The target is a bacterial cupin type-2 domain-containing protein.

Target sequence: MFIFHKETTLEDLGNGVTRRILAHDGKMMAVEVNFEQGAIGPMHNHPHEQLTYVLSGEFEFTIGEEKHVVRAGDTLYKRPNIMHGCVCLKPGTLLDTFTPVREDFLKA

Starting nanobody, numbered sequentially along the chain: DVQLQESGGGLVQAGGSLRLSCAASGSDSKIYKMGWWRQAPGKEREFVARIDSDGDTFLADSVKGRFTISIDSAENTLALQMNRLKPEDTAVYYCFADAGKLYWGQGTQVTVSS

Computed backbone of the complex, before any changes:
């Protein structure tokens, strides 16, 4: 399966955050998330295992009790149900990968 | 759900000061962050400042050195002290809270006249 970026839909999530659902099939999903300065990924958890790759920008992430600043090239691993969130310090983009698929992102 | 109520907005001359307050109520949910965004007429909403539950702060570059964010834990209120105000600080100021989801106040108008 090939998913071409120009054919994906940019969703405005509000409050300085936009999202593109990328490739997803079987047990895996890739999602692009774009942030303006100060925009927040609220603290939350979910059963999905998540890997995040920072494509650009600068983010302060909280994962459980750890808080770190991350930049382009850095990766983050979020085990199932761990509390996590972020603040965008410099505008940028994250590549979020999930297993299983985030069915809640796929609305009818 | 968290309910947020701002106060302290108004009209002030350039170089003056204002103190905004935001009271949080309505939920037992943990509040992880609180802060302020603002929206000037014809512009997109922009980040101003935040404070984390552990006391760490972050301010936008445009307000560093002029604005101070704090929380009064005894009154459970967020404050934004705005000093040396400039006409470009004129905006509606919105309080926000991260409590697993983002909650927003109704906004308070700040107008800085030259």
């Amino acid at each position: 399966m090939f998913i071409f970026h120009k054919e994906t839909t940019l969703e405005d999530l509000g409050n300085g955050v936009t999202r593109r659902i990328l490739a997803h099939d079987g047990k895996m999903m890739a999602v692009e998330v774009n942030f303006e300065q100060g925009a927040i990924g609220p603290m939350h958890n979910h059963p999905h295992e998540q890997l995040t790759y920072v494509l650009s920008g600068e983010f302060e992430f909280t994962i459980g009790e750890e808080k770190h600043v991350v930049r382009a090239g850095d990766t983050l691993y979020k085990r199932p149900n761990i509390m996590h969130g972020c603040v965008c310090l410099k505008p940028g983009t994250l590549l979020d990968t999930f297993t299983p698929v985030r069915e809640d992102f796929l609305k009818a | 759900d968290v309910q947020l109520q701002e106060s302290g907005g108004g009209l002030v001359q350039a170089g003056g000061s204002l103190r905004l307050s935001c009271a949080a109520s309505g939920s037992d949910s943990k509040i992880y962050k609180m802060g302020w965004w603002r929206q000037a007429p014809g512009k997109e909403r922009e980040f101003v400042a935040r404070i984390d539950s552990d006391g760490d702060t972050f301010l936008a570059d445009s307000v560093k050195g002029r604005f101070t964010i704090s929380i009064d834990s005894a009154e459970n209120t967020l404050a934004l002290q705005m000093n040396r105000l400039k006409p470009e600080d004129t905006a509606v100021y919105y309080c926000f809270a991260d409590a697993g989801k983002l909650y927003w106040g109704q906004g308070t108008q700040v107008t800085v006249s030259s």

All structures and binding effects here are computed rather than measured, and may be mistaken.

Predicted binding verdict for Tyr32→Ala/Arg50→His in the binder: steady. In CDR1, Ala32 keeps the tyrosine's contact with target Met43 but loses Met83. In CDR2, His50 trades a salt bridge to target Glu60 for packing against Gly38, Ile40 and Val87 and a hydrogen bond to the Gly38 backbone. Gains and losses may cancel, and the starting design remains the template.

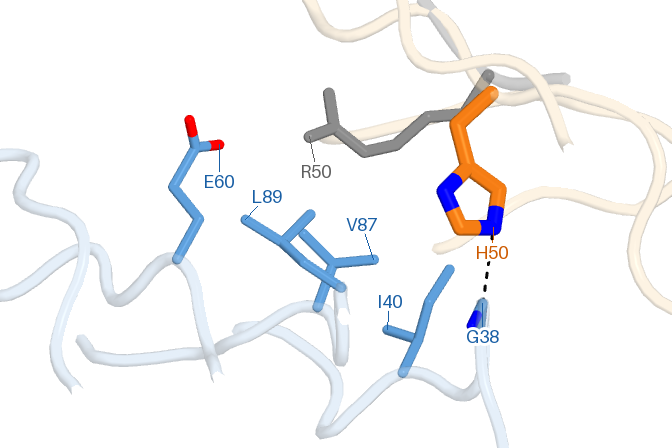
Arg50→His, with the old side chain in gray, the new one in orange, and target Gly38, Ile40, Glu60, Val87 and Leu89 in blue. In every panel, a dashed line is a polar contact in that particular model; some don't hold up in repeat predictions, and the text doesn't count them.

Modeling suggests that, upon Tyr32→Leu, the binder loses affinity. Tyr32 lies against target Met43 and Met83, and methionine often pairs well with an aromatic ring. The candidate has no reliable pose, however, so the cause is uncertain.

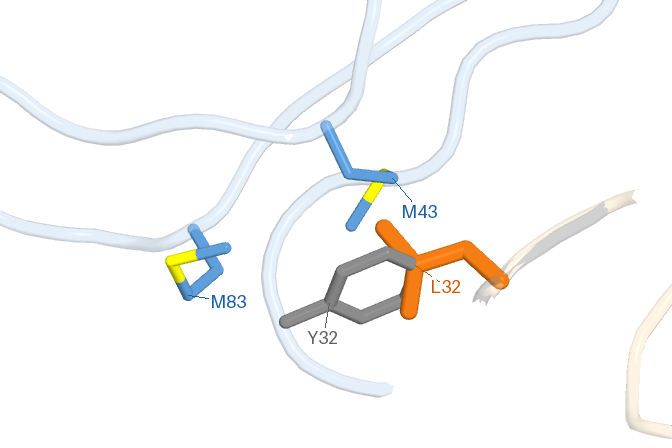
Tyr32→Leu laid onto the template's pose, beside target Met43 and Met83.

Computed affinity class for Asp98→Trp: compromised. In CDR3, Asp98 touches target Pro42 and Met43 and hydrogen-bonds to the Met43 backbone. The candidate cannot be placed with confidence, but a bulky indole plausibly fits poorly where a carboxylate meets the main chain.

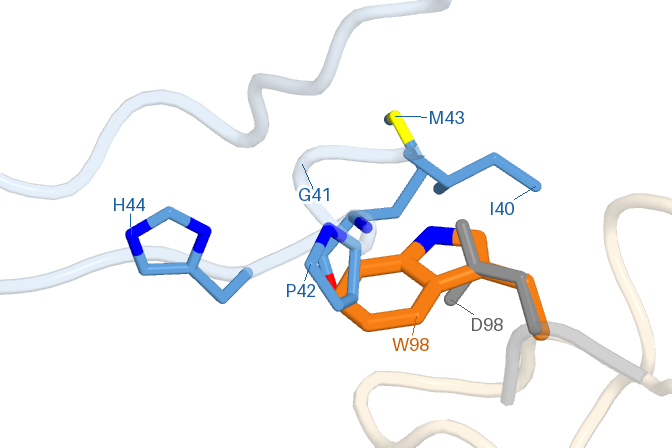
Asp98→Trp laid onto the template's pose, along target Ile40 through His44.

For binding to the target, Asp98→Glu is predicted to be highly beneficial. Glu98 keeps the backbone bond to target Met43 and the Pro42 contact, while its other packing shifts from Met43 to Ile40. Binder Lys33 also reaches target Ile40, although binder Arg50 loses its salt bridge and Leu102 its packing. The extra methylene may let the carboxylate reach the backbone more comfortably. This candidate becomes the template.

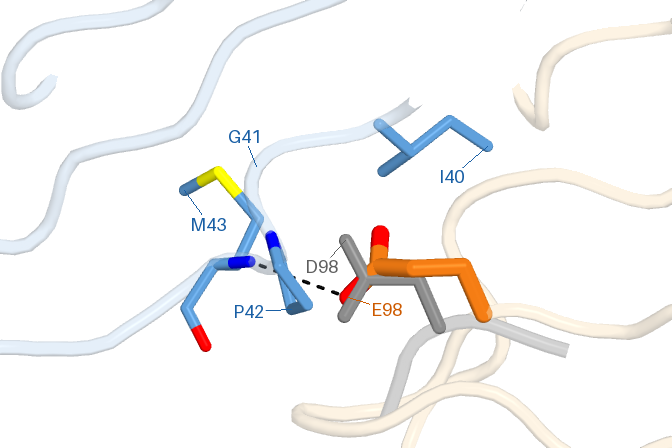
Asp98→Glu with target Ile40, Gly41, Pro42 and Met43.

The modeled verdict on Asp54→Arg is much weaker binding. Asp54, in CDR2, forms a salt bridge with target Lys67, and arginine replaces that attraction with a like charge. This may be costly in the present template, though there is no trustworthy pose to confirm it.

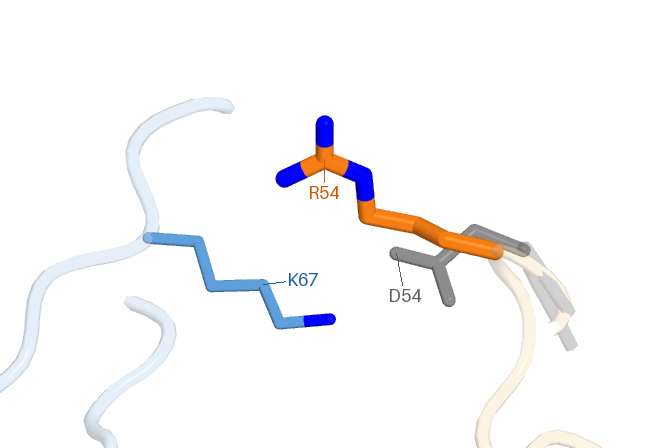
Asp54→Arg laid onto the template's pose, near target Lys67.

With Ser53→Asp, modeling suggests that the binder gains affinity. Neither residue at this CDR2 position makes a stable contact with the target, so the contacts do not explain the gain. The substitution is carried forward.

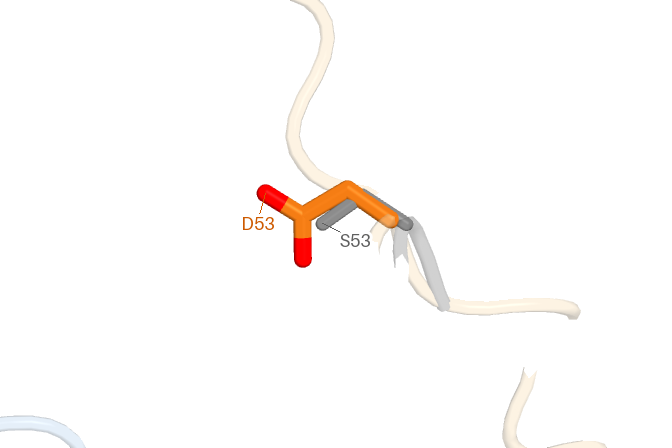
Ser53→Asp, with no target residue close enough to be drawn.

Expected affinity for Lys33→His/Asp54→Arg: improved. His33, in CDR1, rests on target Ile40 and Val87 as lysine did. Arg54 gives up the salt bridge to target Lys67 and sits near that like charge, but hydrogen-bonds to the Glu65 backbone. Binder Arg50 leaves target Val87 and regains its bridge to Glu60, while binder Phe58 picks up target Gln37 and Leu89.

Asp54→Arg alone fares badly in the earlier template, so its effect appears to depend on its surroundings, perhaps binder His33 or Asp53. Neither new substitution can be credited separately, and both enter the template.

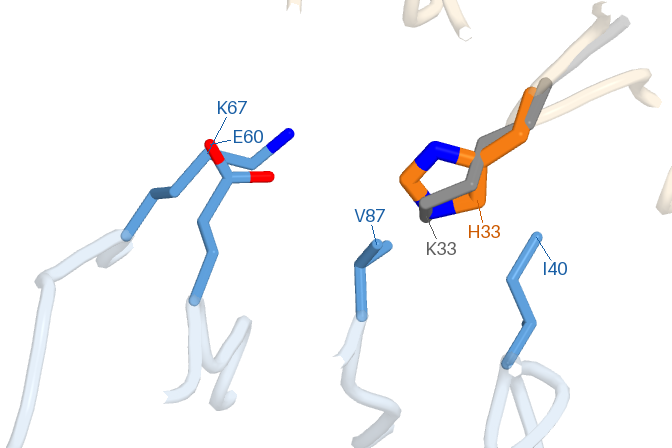
Lys33→His among target Ile40, Glu60, Lys67 and Val87.

For binding, Glu98→Asn/Leu102→Ile is predicted to be very harmful. In the template's CDR3, Glu98 holds the target's Met43 backbone, and Leu102 now lies against target Asn15 and Ile40. No dependable pose emerges for the candidate. The shorter, neutral asparagine is a reasonable suspect, but the branching of isoleucine could also matter.

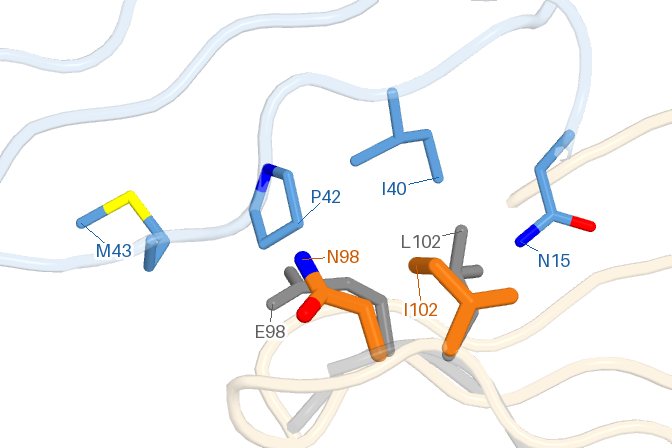
Glu98→Asn/Leu102→Ile with target Asn15, Ile40, Pro42 and Met43.

Computed binding verdict for Leu102→Met: steady. Methionine covers target Asn15 and Ile40 just as leucine does, suggesting that a flexible hydrophobic chain of similar size serves equally well. The template keeps leucine.

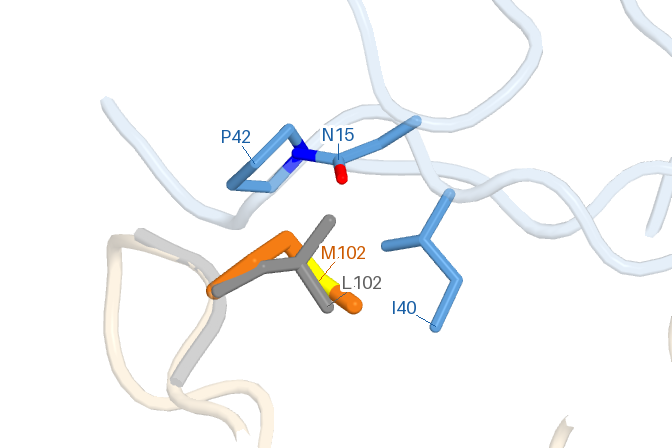
Leu102→Met beside target Asn15, Ile40 and Pro42.

Modeling indicates that, upon Phe58→Leu/Gly100→Lys, the binder loses a great deal of affinity. In CDR2, Leu58 still meets target Leu89 but lacks the ring's contact with Gln37. In CDR3, Gly100 grazes target Pro42 and Met43, whereas lysine brushes only Pro42. Either the lost ring or the lost glycine could be responsible.

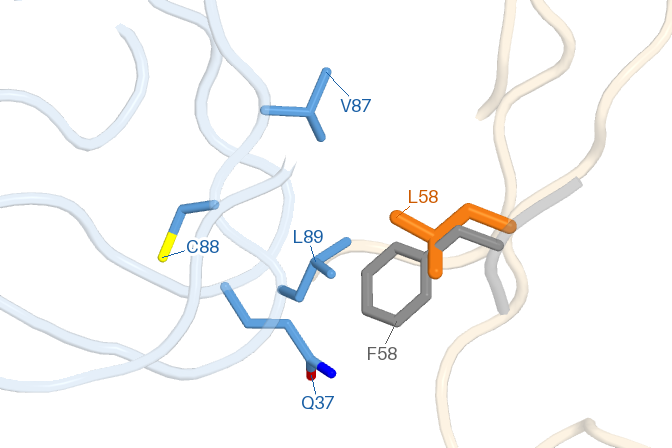
Phe58→Leu with target Gln37, Val87, Cys88 and Leu89.

Predicted affinity class for Phe58→Arg: severely compromised. Arg58 keeps the contact with target Leu89 and adds a salt bridge to Glu60, yet, like leucine, it loses Gln37. A new charge pair apparently cannot replace an aromatic face spanning target Gln37 and Leu89.

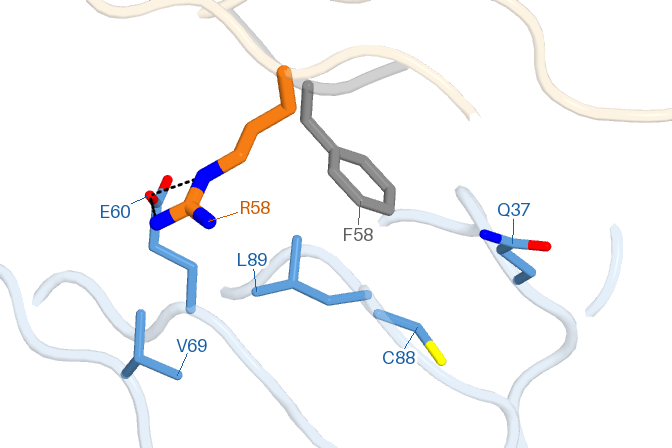
Phe58→Arg among target Gln37, Glu60, Val69, Cys88 and Leu89.

For binding to the target, Met34→Arg is expected to be inconsequential. This CDR1 position has no persistent target contact with either side chain, which fits the outcome. Methionine stays.

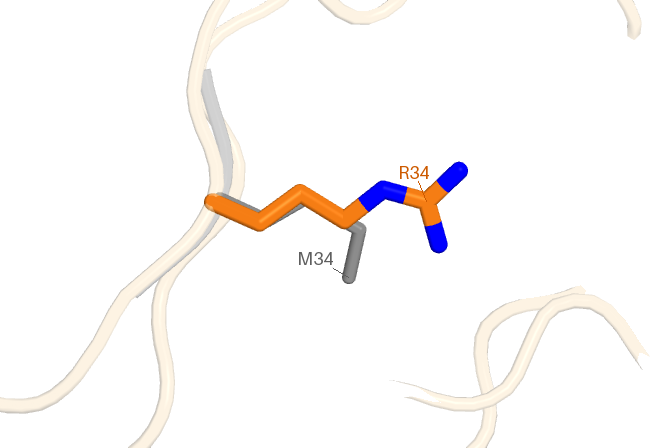
Met34→Arg, with no target residue near enough to show.

The computed verdict on Tyr32→Arg is far weaker binding. Both side chains lie against target Met43, so the contacts alone do not account for the drop. Together with the leucine result, it suggests that the ring suits this nonpolar spot better than other large side chains do.

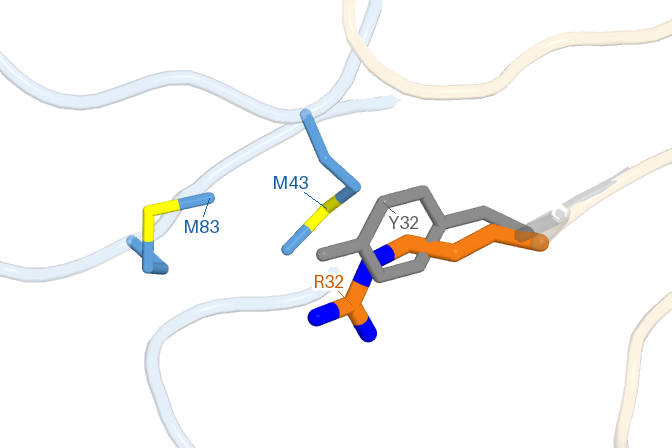
Tyr32→Arg beside target Met43 and Met83.

Upon Arg50→Ile, the modeled binder loses affinity. Isoleucine removes a positive charge near target Lys67 and settles against Ile40 and Val87, but gives up the Glu60 salt bridge. Binder Arg54 also gains packing with target Lys67. In this template, the added packing seems not to repay the lost polar interaction.

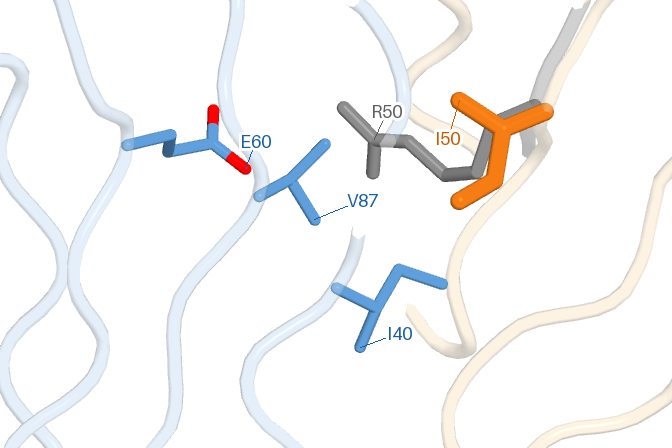
Arg50→Ile with target Ile40, Glu60 and Val87.

Expected affinity class for Lys101→Glu: unaltered. Either residue at this CDR3 position only skims target Pro42, so its charge probably matters little. The template keeps lysine.

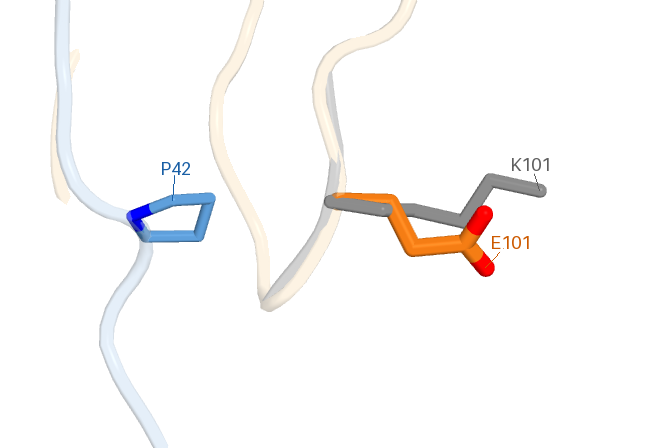
Lys101→Glu near target Pro42.

For binding, Glu98→Tyr is computed to be very damaging. It removes the carboxylate that bonds to the target's Met43 backbone, and the candidate finds no convincing pose. As with tryptophan, the likely difficulty is a large ring in a site suited to a slender hydrogen-bond acceptor.

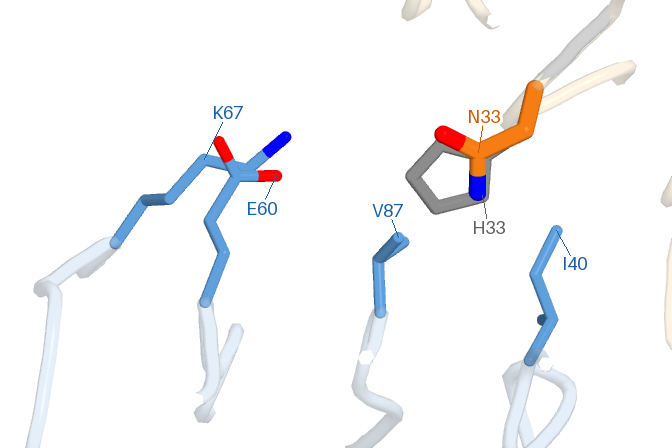
His33→Asn among target Ile40, Glu60, Lys67 and Val87.

Predicted binding verdict for His33→Asn: steady. Asparagine keeps the contact with target Ile40 and lets go of Val87, which suggests that the latter is dispensable for this binder position. This candidate precedes the tyrosine one in the run, and neither changes the template.

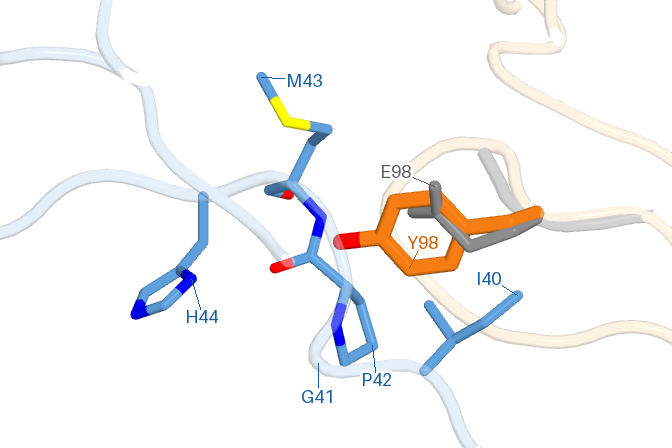
Glu98→Tyr laid onto the template's pose, along target Ile40 through His44.

Modeling suggests that, upon Gly100→Arg, the binder's affinity falls sharply. Glycine's light touch on target Pro42 and Met43 gives way to no lasting contact, and binder His33 loses target Ile40. Glycine may permit a CDR3 shape that long, charged side chains disturb, which would also fit the earlier candidate containing Lys100.

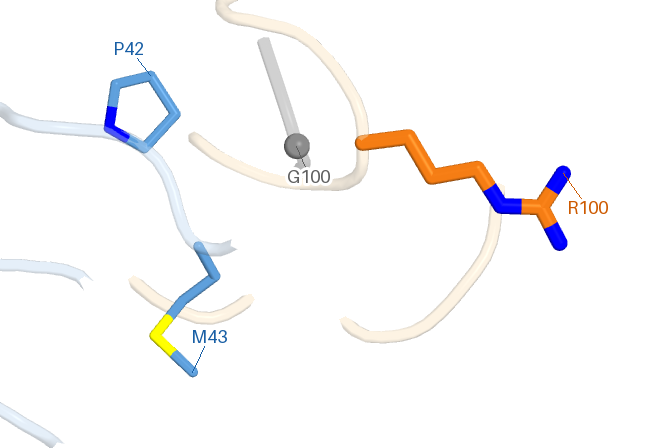
Gly100→Arg near target Pro42 and Met43.

The best design carries Lys33→His/Ser53→Asp/Asp54→Arg/Asp98→Glu. It has a confidently modeled interface and is predicted to bind far better than the starting nanobody.

Final sequence: DVQLQESGGGLVQAGGSLRLSCAASGSDSKIYHMGWWRQAPGKEREFVARIDDRGDTFLADSVKGRFTISIDSAENTLALQMNRLKPEDTAVYYCFAEAGKLYWGQGTQVTVSS

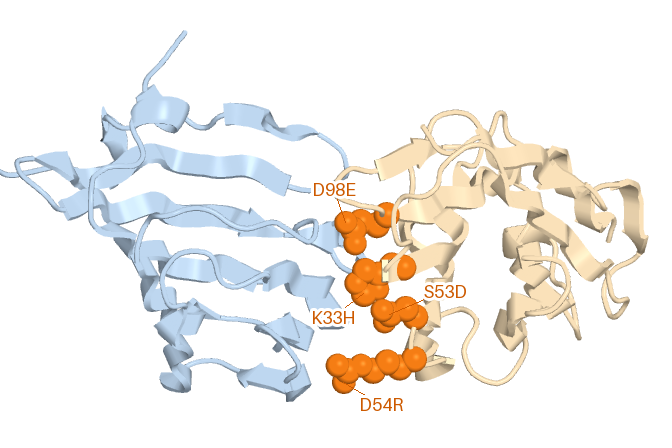
The final complex, with the target in pale blue, the binder in pale orange and the side chains that differ from the start as orange spheres.

Above all, the predictions favor glutamate at binder position 98, reaching across target Ile40 and Pro42 to the Met43 backbone. They also favor aromatic rings at binder positions 32 and 58, the first against target Met43 and the second across Gln37 and Leu89. Binder position 33 accepts histidine or asparagine, and position 102 leucine or methionine, all against target Ile40. Binder Trp37, Phe47, Phe96 and Trp104 supply further packing but are untested.

In CDR2, the predictions favor Arg50 paired with target Glu60, and Asp53 despite its lack of a stable contact. Binder Arg54 is supported only alongside His33 and Asp53. They argue against large rings at binder position 98, long basic side chains in place of Gly100, leucine or arginine at position 32, and trading the ring of Phe58 for a salt bridge.